Interviewer: A lone tryptophan sits in the sheet at this site on a YCII-related domain-containing protein from Propionibacteriales.

The target is: MQFLISVMGDETGTATPEELAATAEFNQRLEAAGQFVFVDGLAAPSTATVVDARGEAPVITDGPFLETKEYLAGFWIIEAPDRETALRLAAEGSKACNGVVEVRPFQTL

The starting minibinder is: SRLEELKLKFYEFLANVLKENGISLIAAANALFAFEKAADDVDSEEEFKEKFKDMLKDILKNTDVDFDDIEDEIDELYDEFNQ

Predicted starting complex, target first:
Amino acid sequence: MQFLISVMGDETGTATPEELAATAEFNQRLEAAGQFVFVDGLAAPSTATVVDARGEAPVITDGPFLETKEYLAGFWIIEAPDRETALRLAAEGSKACNGVVEVRPFQTL
Amino acid sequence: SRLEELKLKFYEFLANVLKENGISLIAAANALFAFEKAADDVDSEEEFKEKFKDMLKDILKNTDVDFDDIEDEIDELYDEFNQ
């Protein structure tokens, strides 16, 4: 089963050397256990563009879909046998990066 | 170890660069994860420094940062470490 672990950030966040090292080590542990699928961080919401082409002509609007204080800053995609394991891994990731995470299973099992 | 001391100085420098440029912690940790695997087999501290520069160049590729200035700061930090 694959799970999306979304990291919520804001503009007040500051990375410490300890958080960087702990998060890199968490990624190494995921890989060593066969639980690593993908990880990356996103550029700031100010770089986003909204595209709506459902009508006769595309509508393109600069900025994020919703203006929010907290936003999707990065994510893991992990392989885990069940939700209980995914939550345990998400707790490790949350501690490592000092961030709030959301765990959602992918629709296909 | 001496390499671990250099690593700590470089990671502090990295953290400051991320803060100044609004770089995601998750993106930087992903690049650091790849760098640490590559750095396990370096033959010298000079090679470690050069791989660290390569990692920072990649992290900063979509920014307006003058990478020549970053390289100079890393070289200066390394030279101070070797006094």
């Amino acid at each position: 089963m694959q799970f999306l672990i979304s990291v919520m950030g804001d503009e007040t966040g500051t990375a410490t050397p300890e958080e960087l090292a702990a998060t890199a080590e968490f990624n190494q542990r995921l890989e060593a256990a066969g639980q690593f699928v993908f990880v990356d961080g996103l550029a700031a919401p100010s770089t986003a563009t909204v595209v709506d082409a459902r009508g006769e002509a595309p509508v393109i609007t600069d900025g994020p879909f919703l203006e929010t204080k907290e936003y999707l800053a990065g994510f893991w995609i992990i392989e885990a046998p069940d939700r209980e394991t995914a939550l345990r891994l998400a707790a490790e990731g949350s501690k490592a990066c000092n961030g709030v995470v959301e765990v959602r299973p992918f629709q296909t099992l | 170890s001496r390499l671990e001391e250099l690593k700590l100085k470089f990671y502090e420098f990295l953290a400051n660069v991320l803060k100044e440029n609004g770089i995601s912690l998750i993106a930087a940790a992903n690049a650091l994860f790849a760098f640490e695997k590559a750095a396990d087999d370096v033959d010298s501290e000079e090679e470690f420094k050069e791989k660290f520069k390569d990692m920072l160049k990649d992290i900063l590729k979509n920014t307006d940062v003058d990478f020549d200035d970053i390289e100079d700061e890393i070289d200066e930090l390394y030279d101070e470490f070797n006094q």

How do they meet?

Designer: Every structure and binding outcome here is computed, not measured. The binder's second helix lies against the target's strands, reaching that tryptophan, Trp76, and runs along the target helix carrying Leu20 and Gln28. Its first helix sits near target Pro17.

Interviewer: Are binder substitutions Ile26 to Phe and Leu56 to Met neutral for binding?

Designer: No, they're predicted to be detrimental. In the second helix, Phe26 still reaches target Val7 and Trp76 but trades Asp40 for Ala73, while its binder neighbours lose contacts. Perhaps the rigid ring fits awkwardly. Position 56, in the third helix, makes no lasting contact.

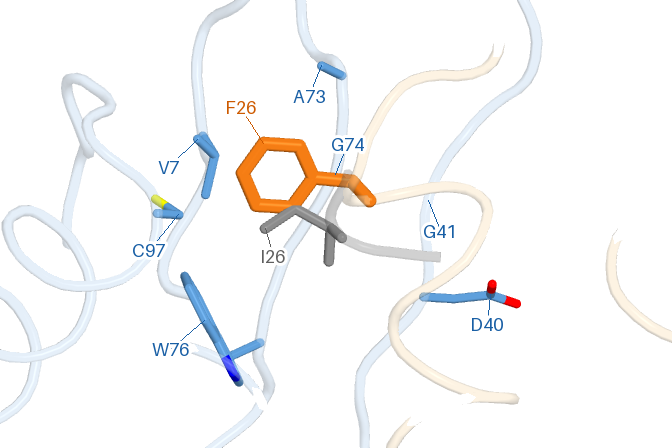
Ile26 to Phe, with the old side chain gray, the new one orange, and target residues including Val7 and Trp76 blue. Dashes in these pictures mark polar contacts in a single prediction; the text follows the consensus of the predictions, so the two can differ.

Interviewer: What would you anticipate from Ile26 to Met with Asp41 to Lys?

Designer: A predicted improvement, making this the incumbent, the design to beat. Met26 keeps target Val7, Gly74 and Trp76, gives up Asp40 and Cys97, and adds Phe75 and a backbone hydrogen bond to Gly41. A flexible hydrophobic chain may suit the sheet, though binder Lys41, off the interface, could contribute.

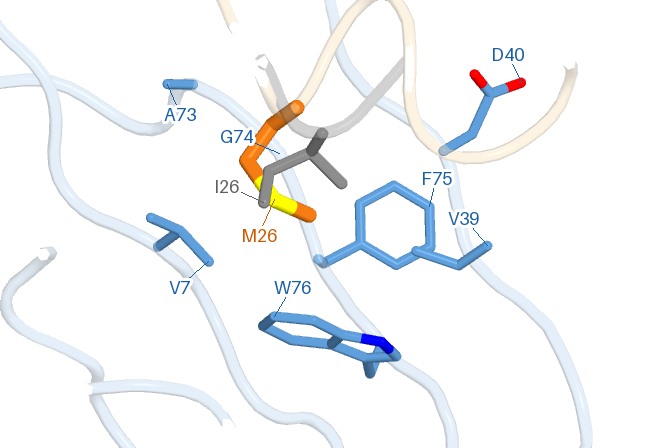
Ile26 to Met beside target Val7, Gly74, Phe75 and Trp76.

Interviewer: Does it bind better with Tyr11 to Ile and Leu25 to Phe?

Designer: Yes, better in the predictions, and both carry forward. In the first helix, Ile11 keeps target Leu20 and exchanges Ala21 for Pro17. At the second helix's start, Phe25 meets the same target residues as leucine: Ala15, Glu19, Leu20, Thr23 and Cys97. Its ring may fill that pocket more fully.

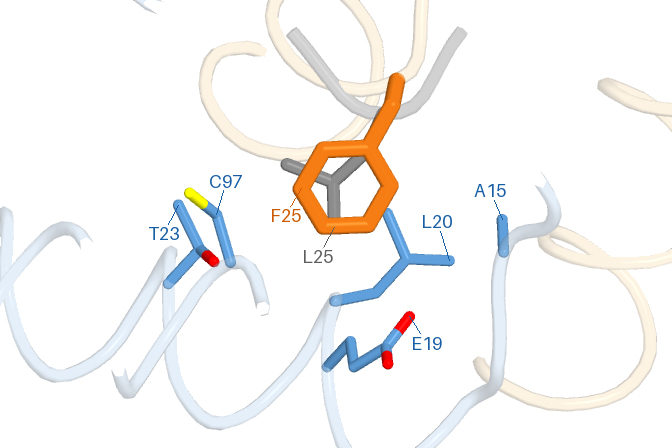
Leu25 to Phe among target Ala15, Glu19, Leu20, Thr23 and Cys97.

Interviewer: Would Lys19 to Arg with Ser24 to Asn tighten or loosen the grip?

Designer: Loosen it, as modelled. Arg19, in the first helix, keeps lysine's hydrogen bond to target Ala15 but loses the packing there. Asn24, in the loop, adds hydrogen bonds to the backbone of target Leu42 and Ala73, so the contacts don't readily explain the decline.

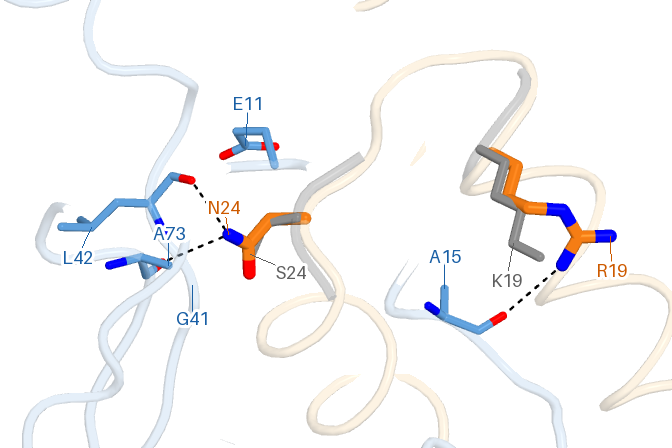
Ser24 to Asn and Lys19 to Arg near target Ala15, Leu42 and Ala73.

Interviewer: Is combining Phe25 to Tyr, Met26 to Lys and Ala27 to Ile neutral?

Designer: No, it's predicted to be severely detrimental, with no reliable binding arrangement. Plausibly, lysine's charge is unwelcome where methionine meets target Val7 and Trp76, but the added hydroxyl at 25 or bulk at 27 could also hurt.

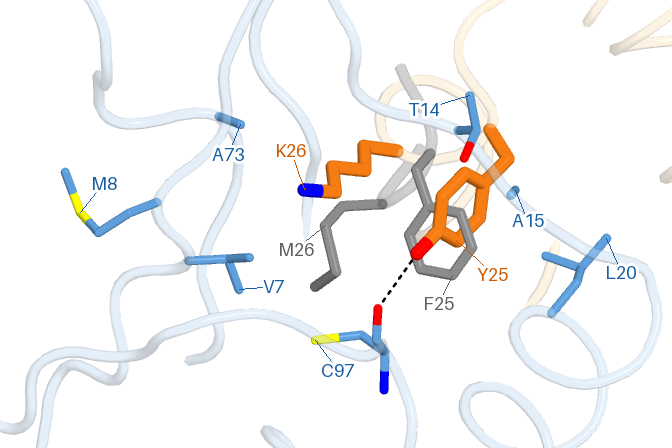
Met26 to Lys and Phe25 to Tyr with target Val7, Leu20 and Cys97.

Interviewer: What do you expect from Ala27 to Ser and Ala29 to Glu?

Designer: A steep predicted decline. Ser27 settles against target Gly41, and Glu29 reaches beyond target Thr23 to Val39, while binder Asn30 loses its hydrogen bond to that valine's backbone. A carboxylate may be too large and polar for alanine's place.

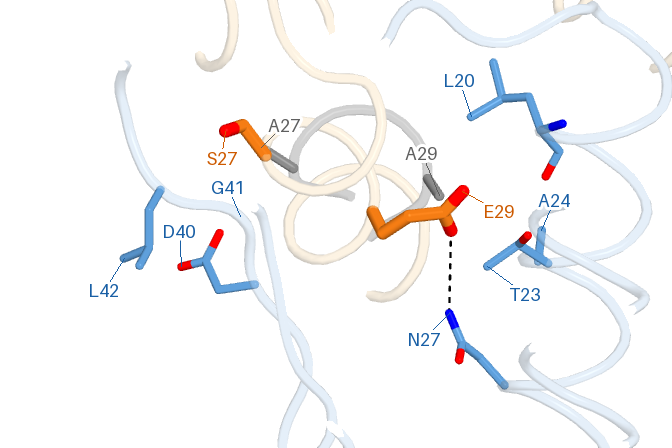
Ala29 to Glu and Ala27 to Ser near target Thr23 and Gly41.

Interviewer: Is binding better with Lys7 to Met and Ser24 to Asn?

Designer: No, it's predicted to be about the same, so the incumbent stays. Position 7, in the first helix, has no stable contact either way. Asn24 again bonds to target Leu42 and Ala73, perhaps only repaying the cost of displacing water.

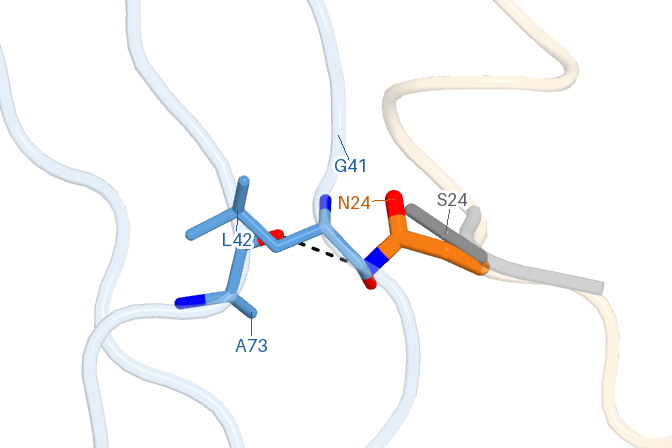
Ser24 to Asn beside target Gly41, Leu42 and Ala73.

Interviewer: Would Asn30 to Ser and Leu32 to Arg strengthen or weaken the hold?

Designer: Weaken it greatly, by prediction. Ser30 preserves the bond to target Val39. Arg32 adds target Ala21 to leucine's partners, Leu20 and Ala24, but the binder's first helix loses contacts with target Pro17 and Leu20. A long, charged chain may disrupt this nonpolar patch.

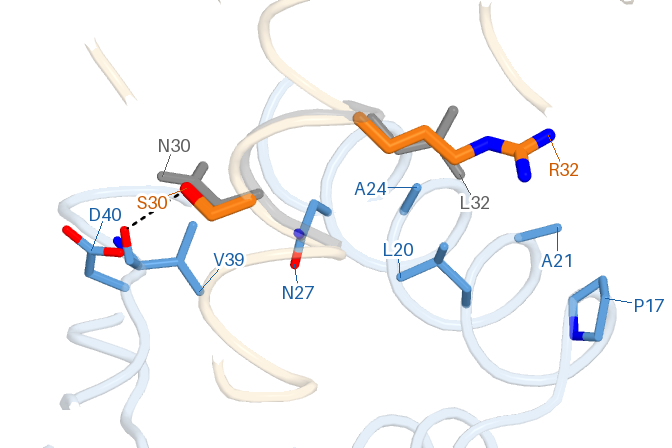
Leu32 to Arg and Asn30 to Ser near target Leu20, Ala24 and Val39.

Interviewer: Are Lys19 to Arg and Glu36 to Thr neutral together?

Designer: No, the computed effect is strongly detrimental. Arg19 shifts from target Ala15 to Thr14 and Pro17, and other first-helix contacts disappear. Thr36, late in the second helix, seems too short to keep glutamate's hydrogen bond to target Gln28.

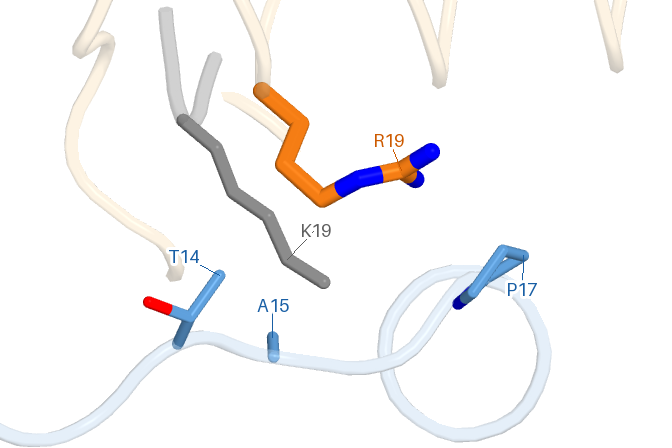
Lys19 to Arg with target Thr14, Ala15 and Pro17.

Interviewer: What would you anticipate from Leu18 to Val, Lys19 to Arg and Phe33 to Trp?

Designer: A predicted improvement, and all three join the incumbent. Trp33 keeps phenylalanine's contacts with target Ala24, Asn27, Gln28, Glu31 and Phe36, adding Val39 and a hydrogen bond to Gln28. Val18 loses target Leu20, and Arg19 only grazes target Ala15. The larger ring, with its donor nitrogen, is a plausible cause, though this round doesn't isolate it.

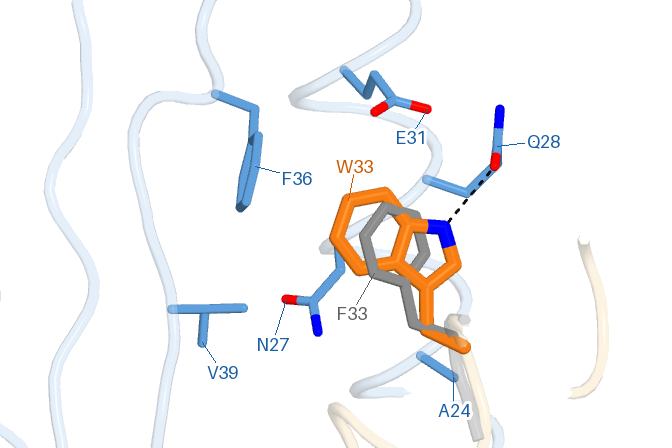
Phe33 to Trp among target Gln28, Glu31, Phe36 and Val39.

Interviewer: Does it bind better with Leu14 to Lys, Ser24 to Tyr and Asn30 to Leu?

Designer: No, far worse in the predictions, which can't place the binder with confidence. Lysine puts charge where leucine meets target Leu20, tyrosine may crowd the loop, and a leucine side chain cannot hydrogen-bond to target Val39. Any could be responsible.

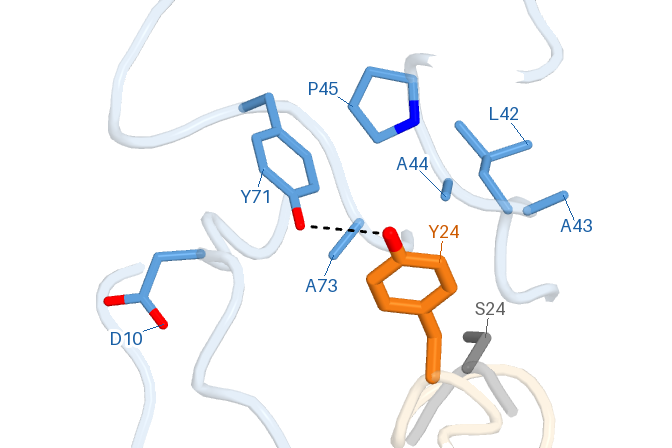
Ser24 to Tyr with target Leu42, Tyr71 and Ala73.

Interviewer: Would Leu14 to Phe and Val18 to Trp tighten or loosen things?

Designer: Loosen them considerably, as modelled. The rings keep the same target partners, Leu20 and Ala15 respectively, but neighbouring binder residues lose contacts with target Thr16 and Pro17. The bulk may prop the first helix away.

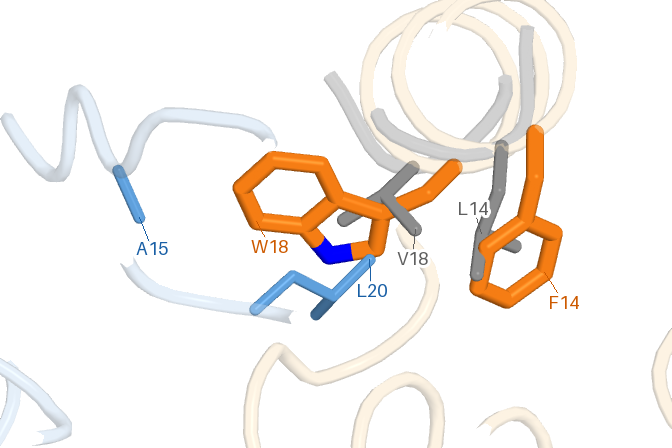
Val18 to Trp and Leu14 to Phe beside target Ala15 and Leu20.

Interviewer: Is a round of Phe25 to Leu, Met26 to Ala and Lys37 to His neutral?

Designer: No, it's predicted to be very damaging. Leu25 loses target Leu20, and Ala26 falls short of target Val7 and Trp76, probably leaving a gap. His37 replaces a salt bridge to target Glu31 with hydrogen bonds to it and Gln28.

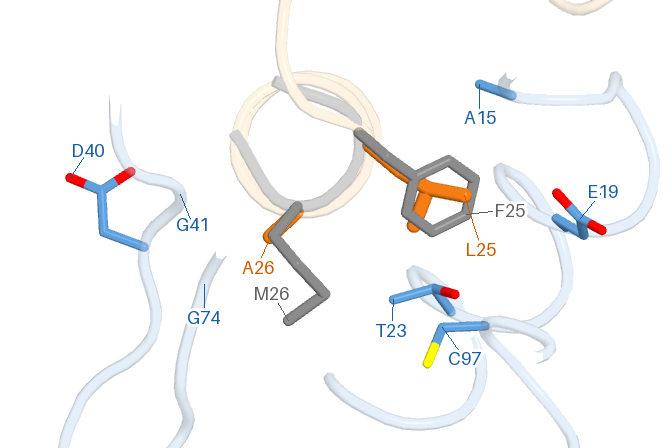
Phe25 to Leu and Met26 to Ala near target Thr23, Gly74 and Cys97.

Interviewer: What should follow from Met26 to Asn and Asn30 to Asp?

Designer: A large decline in predicted binding. Asn26 bonds to the backbone of target Phe75 but abandons Val7 and Trp76. Asp30 loses the hydrogen bond to target Val39, presumably because a carboxylate cannot donate one.

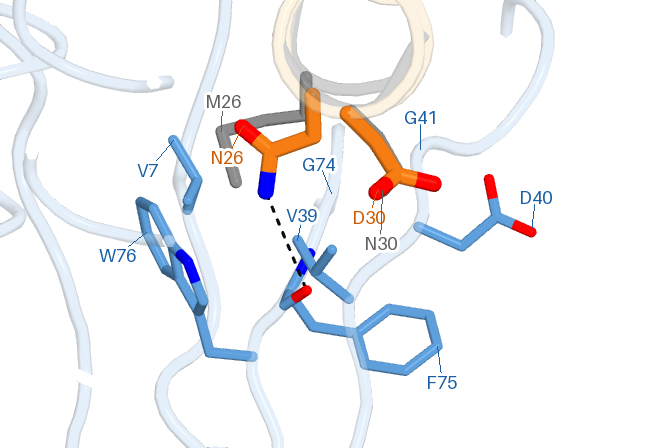
Met26 to Asn and Asn30 to Asp near target Val39, Phe75 and Trp76.

Interviewer: Do Phe25 to Val and Trp33 to Met improve binding?

Designer: No, it's computed to be much worse. Val25 retains only target Ala15, while Met33 loses target Ala24, Glu31, Val39 and the Gln28 hydrogen bond. Both seem too small to replace the rings.

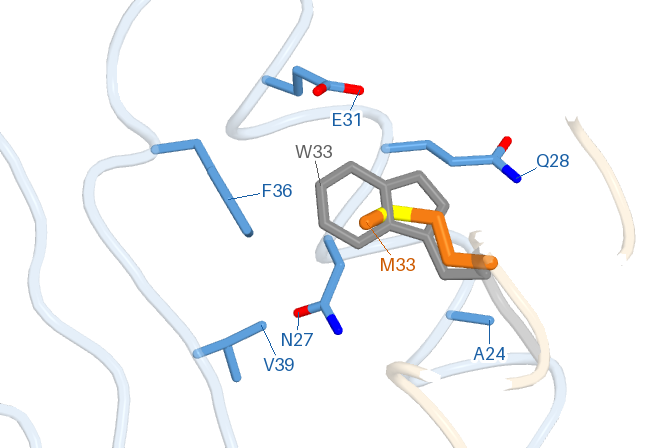
Trp33 to Met among target Asn27, Gln28 and Phe36.

Interviewer: Would Phe25 to Val, Ala28 to Gln and Trp33 to Tyr tighten or loosen the grip?

Designer: Loosen it sharply, the predictions say, leaving no trustworthy complex to inspect. Shrinking both large side chains may cost packing, and glutamine may intrude where alanine just brushes target Leu20.

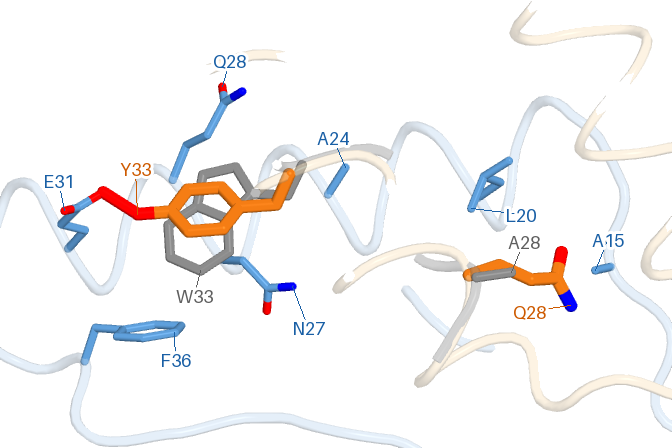
Trp33 to Tyr and Ala28 to Gln with target Leu20, Gln28 and Phe36.

Interviewer: Are Ile11 to Phe and Asn30 to Met neutral?

Designer: No, they're expected to be detrimental. Phe11 moves from target Pro17 to Ala21, and binder Glu12 also leaves that proline. Met30 still touches target Val39, but lacks a side-chain donor for the hydrogen bond.

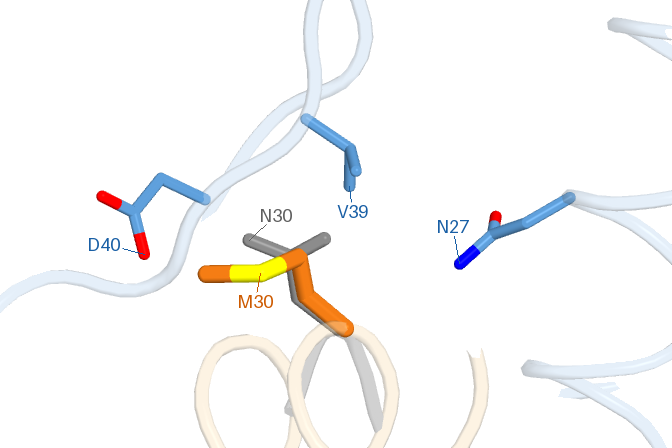
Asn30 to Met beside target Asn27, Val39 and Asp40.

Interviewer: Which design comes out best?

Designer: The incumbent carrying Ile11, Val18, Arg19, Phe25, Met26, Trp33 and Lys41. It's predicted to bind far better than the start, with a confidently modelled interface.

Its sequence is: SRLEELKLKFIEFLANVVRENGISFMAAANALWAFEKAADKVDSEEEFKEKFKDMLKDILKNTDVDFDDIEDEIDELYDEFNQ

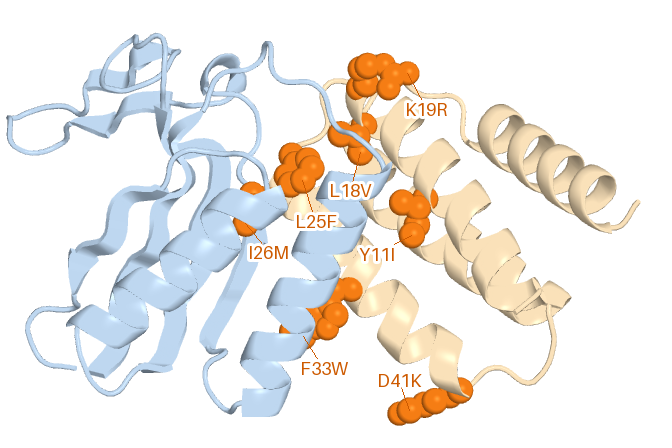
The whole final complex, with the target pale blue, the binder pale orange and side chains differing from the start as orange spheres.

Interviewer: So what does this target want from a binder?

Designer: The predictions favor three hydrophobic anchors on the second helix, although substitutions come in groups, so individual roles are inferred. Phe25 sits between target Leu20 and Cys97, flexible Met26 reaches target Val7 and Trp76, and Trp33 spans target Gln28 and Val39.

Around those, they favor a hydrogen-bond donor at binder position 30 for the target's Val39 backbone, a small residue at 29, leucine at 32, and Glu36 and Lys37 facing target Gln28 and Glu31. Modest aliphatic side chains at 11, 14 and 18 suit the target's Ala15 to Leu20 stretch. They disfavor shrinking the anchors, adding charge at 26, 29 or 32, and crowding the first helix with large rings.